The target is a PepSY domain-containing protein from Neisseriaceae.

Target sequence: MKPALLLTALLPLLALSAQAEPISNKDQAVARVSASVARHRLTSLKPECLLFITTESTNSYTVDVHEKHDARCGGDPHTAPRLFGYEVDKASGRMQIDDPVSGETRPIN

Starting antibody Fv, numbered sequentially along each chain: VH: EVQLVESGGGLVQPGGSLRLSCAASGFTFNEGLESWVRQAPGKGLEWVSLINEVFGDTYYADSVKGRFTISRDNSKNTLYLQMNSLRAEDTAVYYCARQLEWYRPVTFDVWGQGTLVTVSS VL: DIQMTQSPSSLSASVGDRVTITCQASQDISKYLNWYQQKPGKAPKLLIYDATSLQTGVPSRFSGSGSGTDFTFTISSLQPEDIATYYCQQGNSVPITFGQGTKVEIK

The two are predicted to dock like this:
């Protein structure tokens, strides 16, 4: 009797992992944005030299990414220049980023 | 310590085609914006084209739109400019330039040495 | 499109003189203005970014000021090695545009 190969049982579960997850607080929004900034290498600044300024709206979080200026990171300690910003949808967890070259917002993971 | 080296310039007849290459070394993944900037003999600097590495969008000066195509081969860390339907007014030194940060301002931090394109009968 | 008007087109000055070059944008570009130096036969070199910020390795005699539409580039004490053409460039939006350049010579 030849043994049967059963290697396909888990493939359907992998297809379900593509959907973005809801978020419910500012810390989750910052975590999502911070991971996205690192994944896309959107700045050469080290993560400890970034500030994530977060504002809550009814349906989303706005997360603005700024330079952190202090003795470790350098720069004028009275300033924290804005680099770019994200909108994070609460219900879906999907994100948009402002694109300064086009002047439009666009989807980003 | 990013270095950029252009190649592929030369003499070409009007209506002809050339492909310029810009090889980068000291590479950092997702380094922002890459551009071609040209300078006609004895003239000023003219931006030609830009590719946004984060989003893959391309932009062109009106003078080259429809004739030139900017592209990148990530496996070779090389930027290209395909130039078709060349005209005498395209005669210039072509520089590749890179911005290490993709957000505003658009800033050309690193430049190659340039490659000369001459369009003449 | 944003036009950049640079003044003067050329100048001659003595070693040690203060040199000032101006750049005017046709519309508000905030601080998104850069300055480049180009020596004969060489690629341009970034000197000043964001209107006022000195690029790493650039001598402190170079400076920039301004915002909005009116920008100024200054060499506080001209040196022989500063003979070059200087360009302003707006980084606010595509199409990216340069001033026509200012050729600086020694008397």
């Amino acid at each position: 009797m030849k043994p049967a190969l059963l290697l396909t049982a888990l493939l359907p579960l992998l297809a379900l992992s593509a959907q973005a997850e809801p978020i419910s607080n500012k810390d989750q929004a910052v975590a999502r944005v911070s991971a996205s900034v690192a994944r896309h290498r959107l700045t050469s600044l080290k993560p400890e030299c970034l500030l994530f300024i977060t504002t809550e709206s009814t349906n989303s979080y706005t997360v603005d990414v700024h330079e952190k200026h202090d003795a470790r990171c350098g720069g004028d300690p009275h300033t924290a220049p804005r680099l770019f910003g994200y909108e994070v949808d609460k219900a879906s967890g999907r994100m948009q980023i402002d694109d300064p070259v086009s002047g439009e917002t666009r989807p980003i993971n | 310590e990013v270095q950029l080296v252009e190649s592929g310039g030369g003499l070409v007849q009007p209506g002809g085609s050339l492909r310029l290459s810009c090889a980068a070394s000291g590479f950092t993944f997702n380094e922002g914006l890459e551009s071609w900037v040209r300078q006609a003999p004895g003239k000023g600097l003219e931006w030609v084209s830009l590719i946004n590495e984060v989003f893959g969008d391309t932009y062109y000066a009106d003078s080259v739109k429809g004739r030139f195509t900017i592209s990148r081969d990530n496996s070779k860390n090389t930027l290209y400019l395909q130039m078709n339907s060349l005209r005498a007014e395209d005669t210039a030194v072509y520089y590749c330039a890179r911005q290490l940060e993709w957000y505003r301002p658009v800033t050309f931090d690193v430049w190659g040495q340039g490659t000369l394109v001459t369009v003449s009968s | 499109d944003i036009q950049m008007t640079q003044s003067p087109s050329s100048l001659s000055a003595s070693v040690g003189d203060r040199v000032t070059i101006t750049c005017q944008a046709s519309q508000d570009i905030s601080k998104y203005l850069n300055w480049y130096q180009q020596k004969p036969g060489k690629a341009p070199k970034l000197l000043i970014y964001d209107a006022t910020s000195l690029q790493t390795g650039v001598p402190s005699r170079f400076s920039g000021s301004g915002s909005g539409t009116d920008f100024t580039f200054t060499i506080s004490s001209l040196q022989p090695e500063d003979i070059a053409t200087y360009y302003c460039q707006q980084g606010n939006s595509v199409p990216i545009t340069f001033g026509q350049g200012t050729k600086v010579e020694i008397k």

All structures and effects on binding here came from computation, not experiment.

## Variant 1: CDR-H1

VH Phe29Asn changed a residue with no steady target contact, and VH Leu33Asp changed one that rested on target Val101. When both were introduced, predicted binding weakened sharply. No reliable pose emerged. A charge beside valine may have been costly, as may losing a phenylalanine that typically supports this loop.

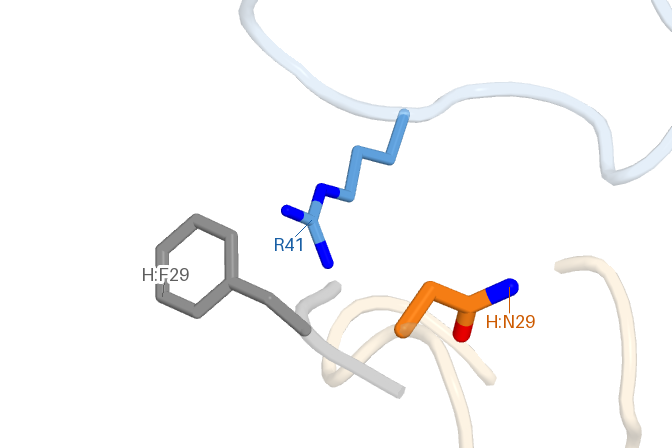
VH Phe29Asn overlaid on the earlier pose near target Arg41, with the old side chain gray, the new one orange and the target blue. Here and below, any dashes link polar atoms that lie close in one sampled model; a bond that most other predictions lack is treated as absent in the text.

## Variant 2: CDR-H3

VH Trp102Asp replaced a residue that lay against target Leu42, Phe84, Ile97 and Pro100 and hydrogen-bonded to the Leu42 backbone. The computed call was that binding went far down. The model could not place the antibody confidently, probably because a small, charged side chain cannot fill that hydrophobic site.

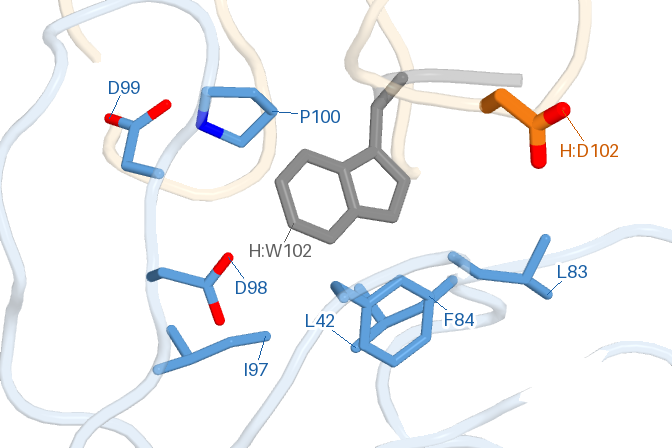
VH Trp102Asp overlaid on the earlier pose among target Leu42, Phe84, Ile97 and Pro100.

## Variant 3: CDR-H1

VH Leu33Ile altered the shape of a side chain touching target Val101. It was predicted to improve binding greatly and became the baseline. Ile33 reached both target Pro100 and Val101. New hydrogen bonds joined VH Glu31 to target His40 and VH Asn52 to target Asp99, although VH Trp102 lost its backbone bond. The gain may have reflected this wider resettling more than isoleucine's own packing.

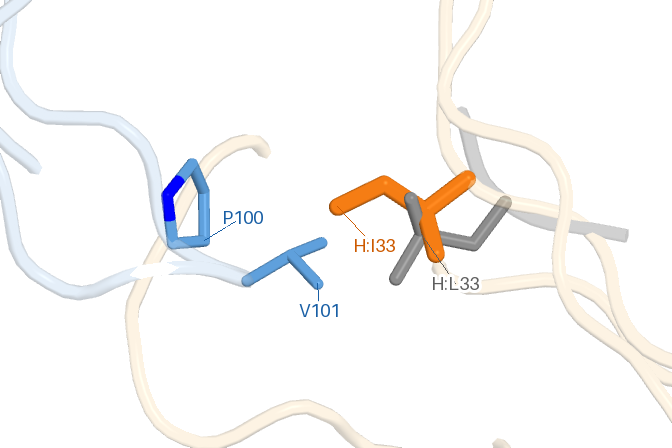
VH Leu33Ile beside target Pro100 and Val101.

## Variant 4: CDR-H1 and H2

The mutations were VH Glu31Gln, Phe55Trp and Asp57Met. Glu31 had hydrogen-bonded to target His40, Phe55 had contacted target Ile97, Asp99 and Arg106, and Asp57 had formed a salt bridge with that arginine. Modelled binding under this set was severely impaired. Trp55 reached target Leu42 and Ile108, but the His40 bond and salt bridge vanished, and VH Ile33 lost its packing. Those losses probably outweighed the larger ring.

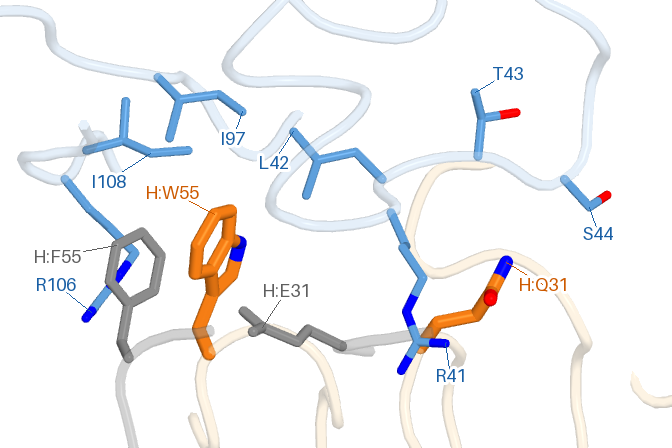
VH Phe55Trp and Glu31Gln near target Arg41, Leu42, Ile97, Arg106 and Ile108.

## Variant 5: CDR-H2 and H3

VH Phe55Trp came with VH Glu101Thr and Arg104Trp. Phe55 had sat against target Ile97, Asp99 and Arg106, Glu101 had hydrogen-bonded to target Thr43 and Ser44, and Arg104 had touched target Pro100 and Gly103. With these mutations, predicted binding weakened. The pose shifted and both tryptophans found hydrophobic partners, but Thr101 only grazed target Arg41. Threonine was plausibly too short to keep glutamate's bonds.

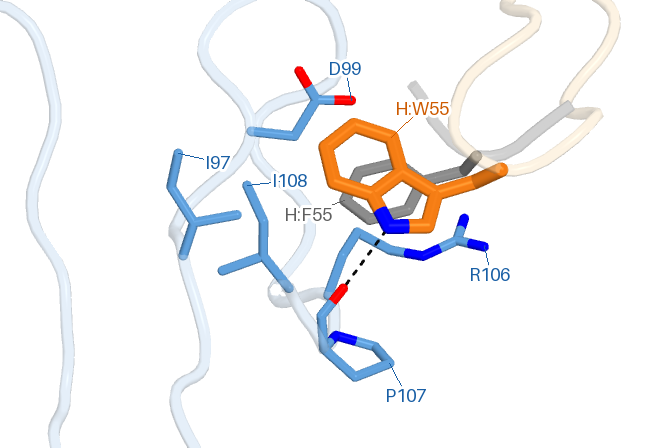
VH Phe55Trp among target Ile97, Asp99, Arg106, Pro107 and Ile108.

## Variant 6: CDR-H1 and H3

This variant combined VH Asn30Glu, Leu100Gln and Pro105Lys. Asn30 had leaned on target Arg41, Leu100 had brushed target Ser44, and Pro105 had no steady contact. When they entered the baseline, computed binding improved, and all three were kept. Glu30 stayed against Arg41, while Gln100 and Lys105 hardly met the target. VH Tyr103 gained packing on target Thr43 and Phe84. An acid beside arginine is attractive, but no mutation was tested alone.

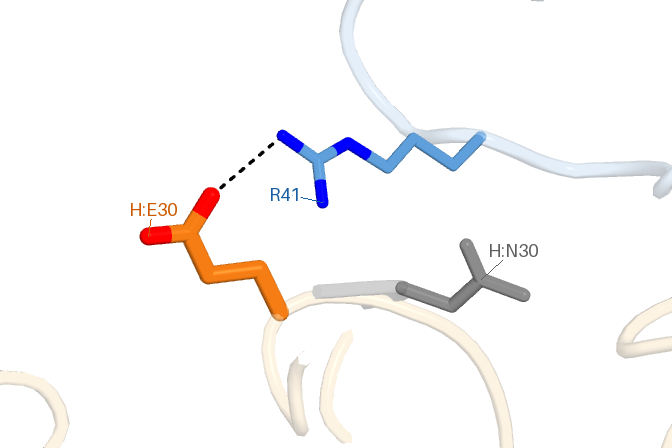
VH Asn30Glu beside target Arg41, with the old binder overlaid on the new pose.

## Variant 7: CDR-H2

VH Asn52Leu and Tyr59Leu changed two residues touching target Val101, with Asn52 also hydrogen-bonding to target Asp99. Here the prediction was a steep drop in binding. Leu52 kept the valine contact but could not make the bond, while Leu59 and VH Ile33 lost their hold on Val101. This patch seemed to need more than hydrophobicity.

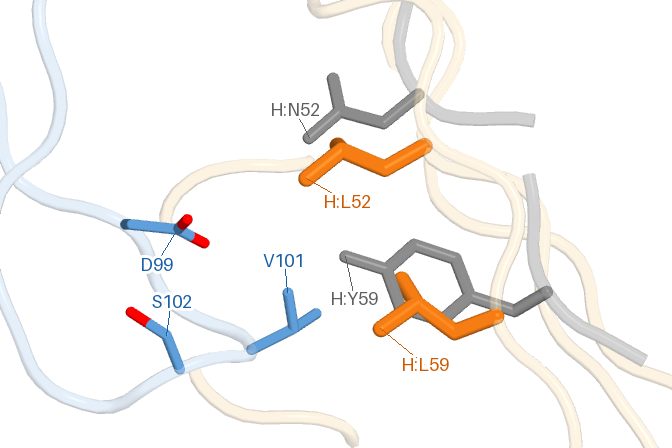
VH Asn52Leu and Tyr59Leu near target Asp99, Val101 and Ser102.

## Variant 8: CDR-H1 and H2

Next came VH Glu31Lys, Val54Phe and Phe55Ile. Glu31 had grazed target Arg41, Val54 had touched target His40, and Phe55 had covered target Asp99 and Arg106. The set was predicted to impair binding badly. Lys31 made no steady contact, Phe54 moved to target Leu42, and Ile55 kept the old partners. VH Asn52 lost its Asp99 bond. Repulsion between lysine and Arg41, or a displaced CDR-H2, could have been responsible.

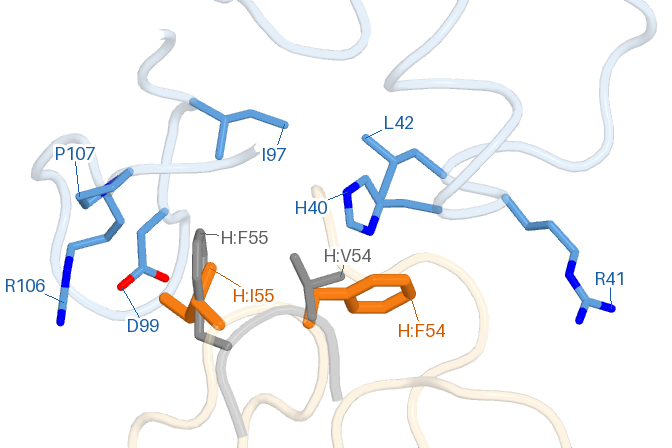
VH Phe55Ile and Val54Phe near target His40, Leu42, Asp99 and Arg106.

## Variant 9: all three VH loops

The mutations were VH Glu30Gly, Asn52Asp and Tyr103Phe. Glu30 had contacted target Arg41, Asn52 had bonded to target Asp99, and Tyr103 had lain against target Thr43, Leu83 and Phe84. Expected binding under this combination was impaired. Phe103 kept all its partners, but Gly30 gave up the Arg41 packing and Asp52 put a negative charge beside Asp99, making those two the likelier causes.

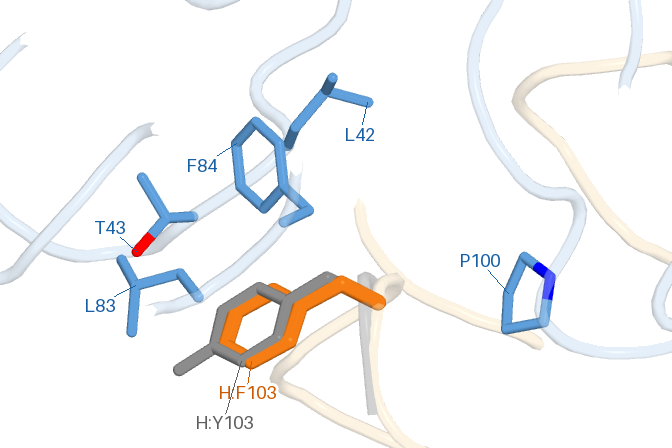
VH Tyr103Phe beside target Thr43, Leu83 and Phe84.

## Variant 10: CDR-L3

VL Gly91Ala added a methyl group at a position without steady target contact. With it, predicted binding held steady, and the baseline stayed. Alanine made no lasting contact either, which probably explained the indifference.

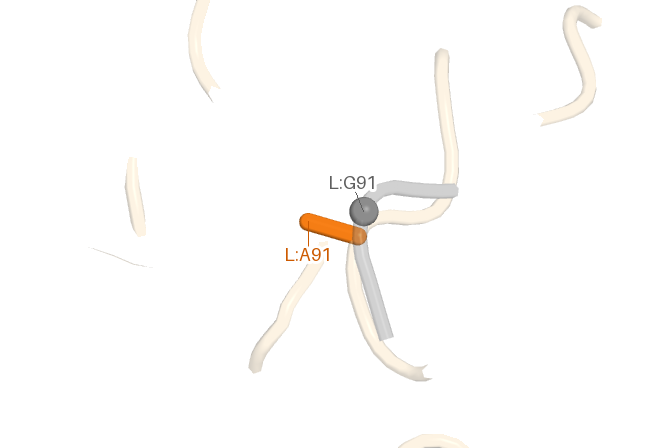
VL Gly91Ala, with no target residue close enough to draw.

## Variant 11: CDR-H2 and H3

VH Leu50Val shortened a residue touching target Val101, and VH Tyr103Phe removed the hydroxyl from the ring against target Thr43, Leu83 and Phe84. When both were introduced, modelled binding was essentially unchanged, and neither was kept. Val50 drew back from Val101, but VH Val106 made contact instead, perhaps compensating. Phe103 again kept its partners, suggesting that the hydroxyl was dispensable.

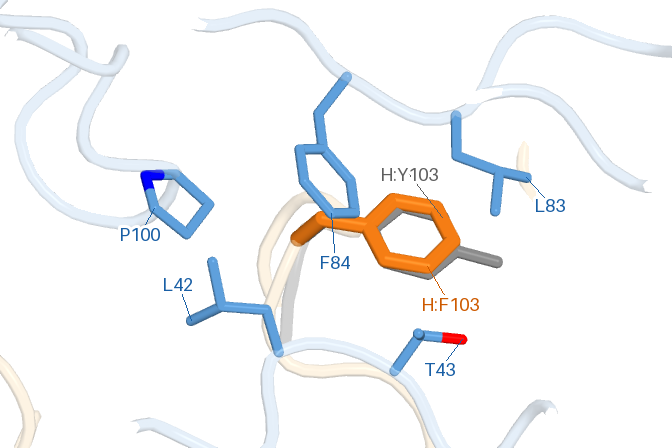
VH Tyr103Phe near target Leu42, Thr43, Leu83 and Phe84.

## Variant 12: CDR-H2, H3 and L3

VH Tyr59Trp and Tyr103Trp came with VL Asn92Glu. Tyr59 had pressed on target Val101, Asn92 had skimmed it, and Tyr103 had touched target Thr43, Leu83 and Phe84. The computed call put binding far lower. Trp59 added target Ser102, Trp103 lost Thr43, and Glu92 stayed peripheral. VH Ile33 and Asn52 both lost Val101, and the Asn52 bond to target Asp99 broke, so the bulkier rings may have displaced their neighbors.

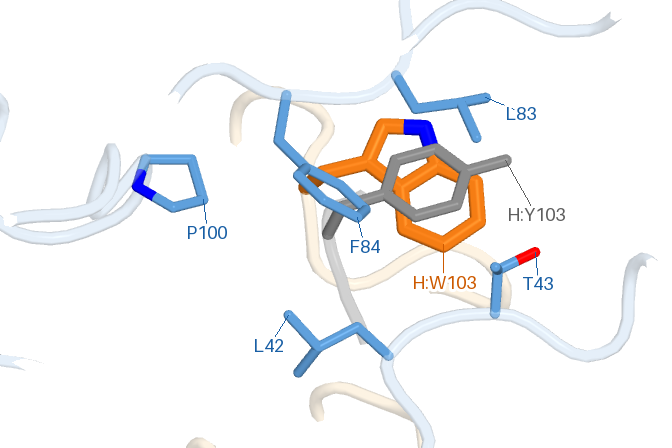
VH Tyr103Trp near target Thr43, Leu83 and Phe84.

## Variant 13: CDR-L3

VL Asn92Leu replaced a residue in faint contact with target Val101. It probably made no difference to predicted binding and was not carried forward. Leucine only brushed target Pro100 and Val101, apparently too lightly to help.

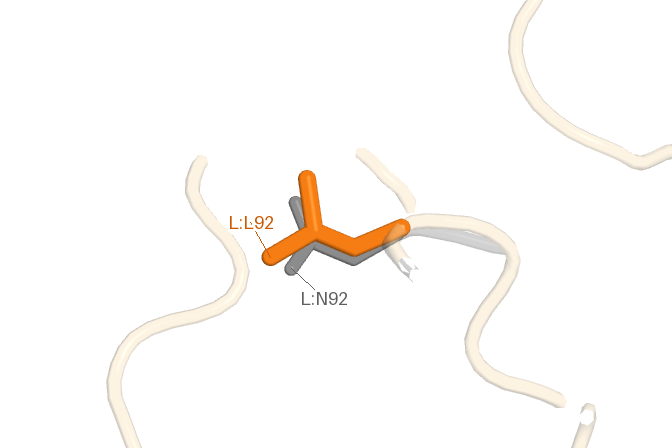
VL Asn92Leu, with no target residue within drawing range.

## Variant 14: CDR-H1

VH Glu31Ile replaced the acid grazing target Arg41, and VH Ile33Leu restored the original residue against target Val101. Predicted binding under the pair was heavily impaired. Ile31 packed against Arg41 and Leu33 kept Val101, but VH Asn52 lost that valine and VH Val54 moved from target His40 to Leu42. Removing an acid near arginine may have hurt, though the pair left the cause open.

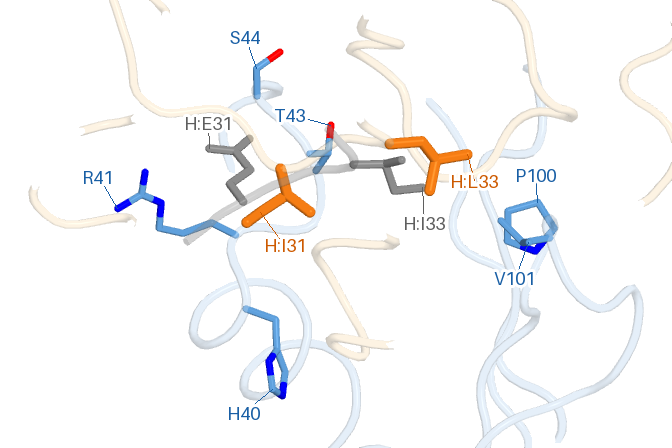
VH Glu31Ile and Ile33Leu near target His40, Arg41, Pro100 and Val101.

## Variant 15: CDR-H2 and H3

The mutations were VH Asn52Tyr, Glu101Ser and Lys105Ile. Asn52 had bonded to target Asp99, Glu101 had bonded to target Thr43 and Ser44, and Lys105 had skimmed target Pro100 and Gly103. With all three, computed binding weakened drastically. No trustworthy pose was found, plausibly because two hydrogen-bonding anchors were replaced at once.

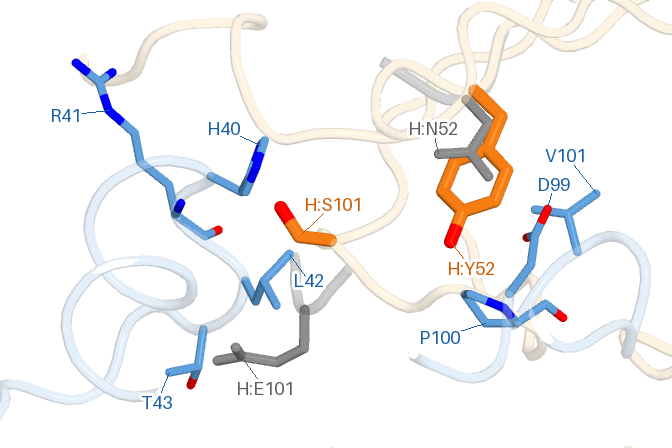
VH Glu101Ser and Asn52Tyr overlaid on the earlier pose near target Thr43, Asp99 and Val101.

## Variant 16: CDR-H1 and H3

VH Ile33Leu, at the target Val101 contact, was paired with VH Asp109Glu, at a position with no steady contact. When they were introduced, predicted binding improved, and this became the baseline. Leu33 still touched Val101 and Glu109 stayed off the target, so their contacts did not explain the gain. Leucine evidently worked in this background, which pointed toward Glu31Ile as the problem in variant 14.

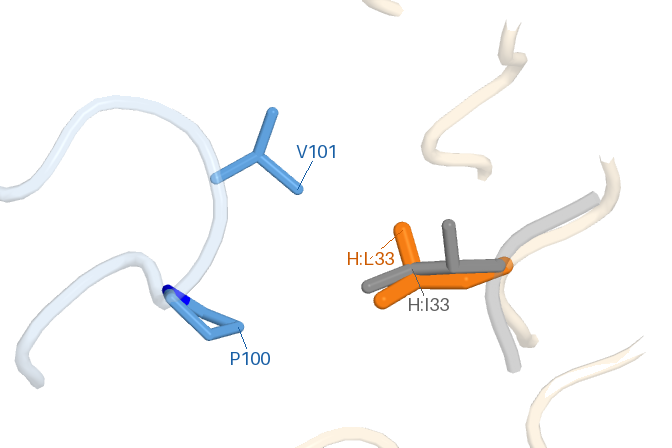
VH Ile33Leu next to target Pro100 and Val101.

## What the predictions favor

Variant 16 was the best overall, with a confidently modelled interface and far better predicted binding than the start. It carried VH Asn30Glu, Leu100Gln, Pro105Lys and Asp109Glu.

Final sequence: VH: EVQLVESGGGLVQPGGSLRLSCAASGFTFEEGLESWVRQAPGKGLEWVSLINEVFGDTYYADSVKGRFTISRDNSKNTLYLQMNSLRAEDTAVYYCARQQEWYRKVTFEVWGQGTLVTVSS VL: DIQMTQSPSSLSASVGDRVTITCQASQDISKYLNWYQQKPGKAPKLLIYDATSLQTGVPSRFSGSGSGTDFTFTISSLQPEDIATYYCQQGNSVPITFGQGTKVEIK

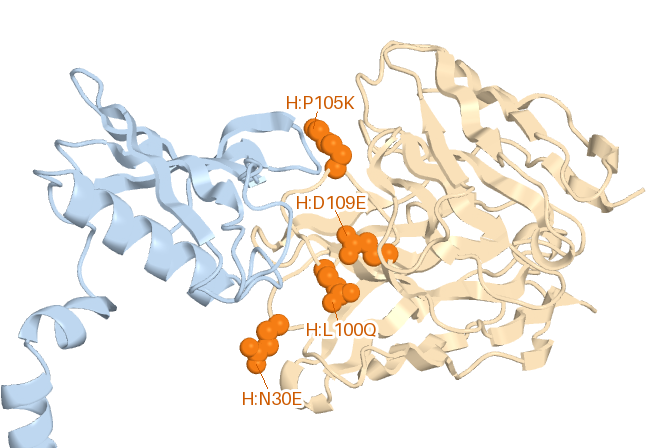
The final complex, with the target pale blue, the binder pale orange and side chains differing from the start as orange spheres.

VH carried the interface, and the single VL mutations changed little. The predictions favored tryptophan at VH 102, against target Leu42, Ile97 and Pro100, and tyrosine or phenylalanine at VH 103, against target Thr43, Leu83 and Phe84. Target Val101 suited a hydrophobic surround of leucine or isoleucine at VH 33, depending on background, plus VH Leu50 and Tyr59.

The favored polar partners were VH Asn52 for target Asp99, VH Glu101 for target Thr43 and Ser44, and VH Asp57, beside Phe55, for target Arg106. Acids suited the target His40 and Arg41 edge, where VH Glu30 ended in a salt bridge with the arginine and VH Glu31 touched the histidine.

The clearest thing to avoid was aspartate at VH 102. Designs also fared worse with aspartate at VH 33, larger rings at VH 54, 55, 59 or 103, or replacements for VH Glu31, Asn52 or Glu101, although these were only tested alongside other mutations.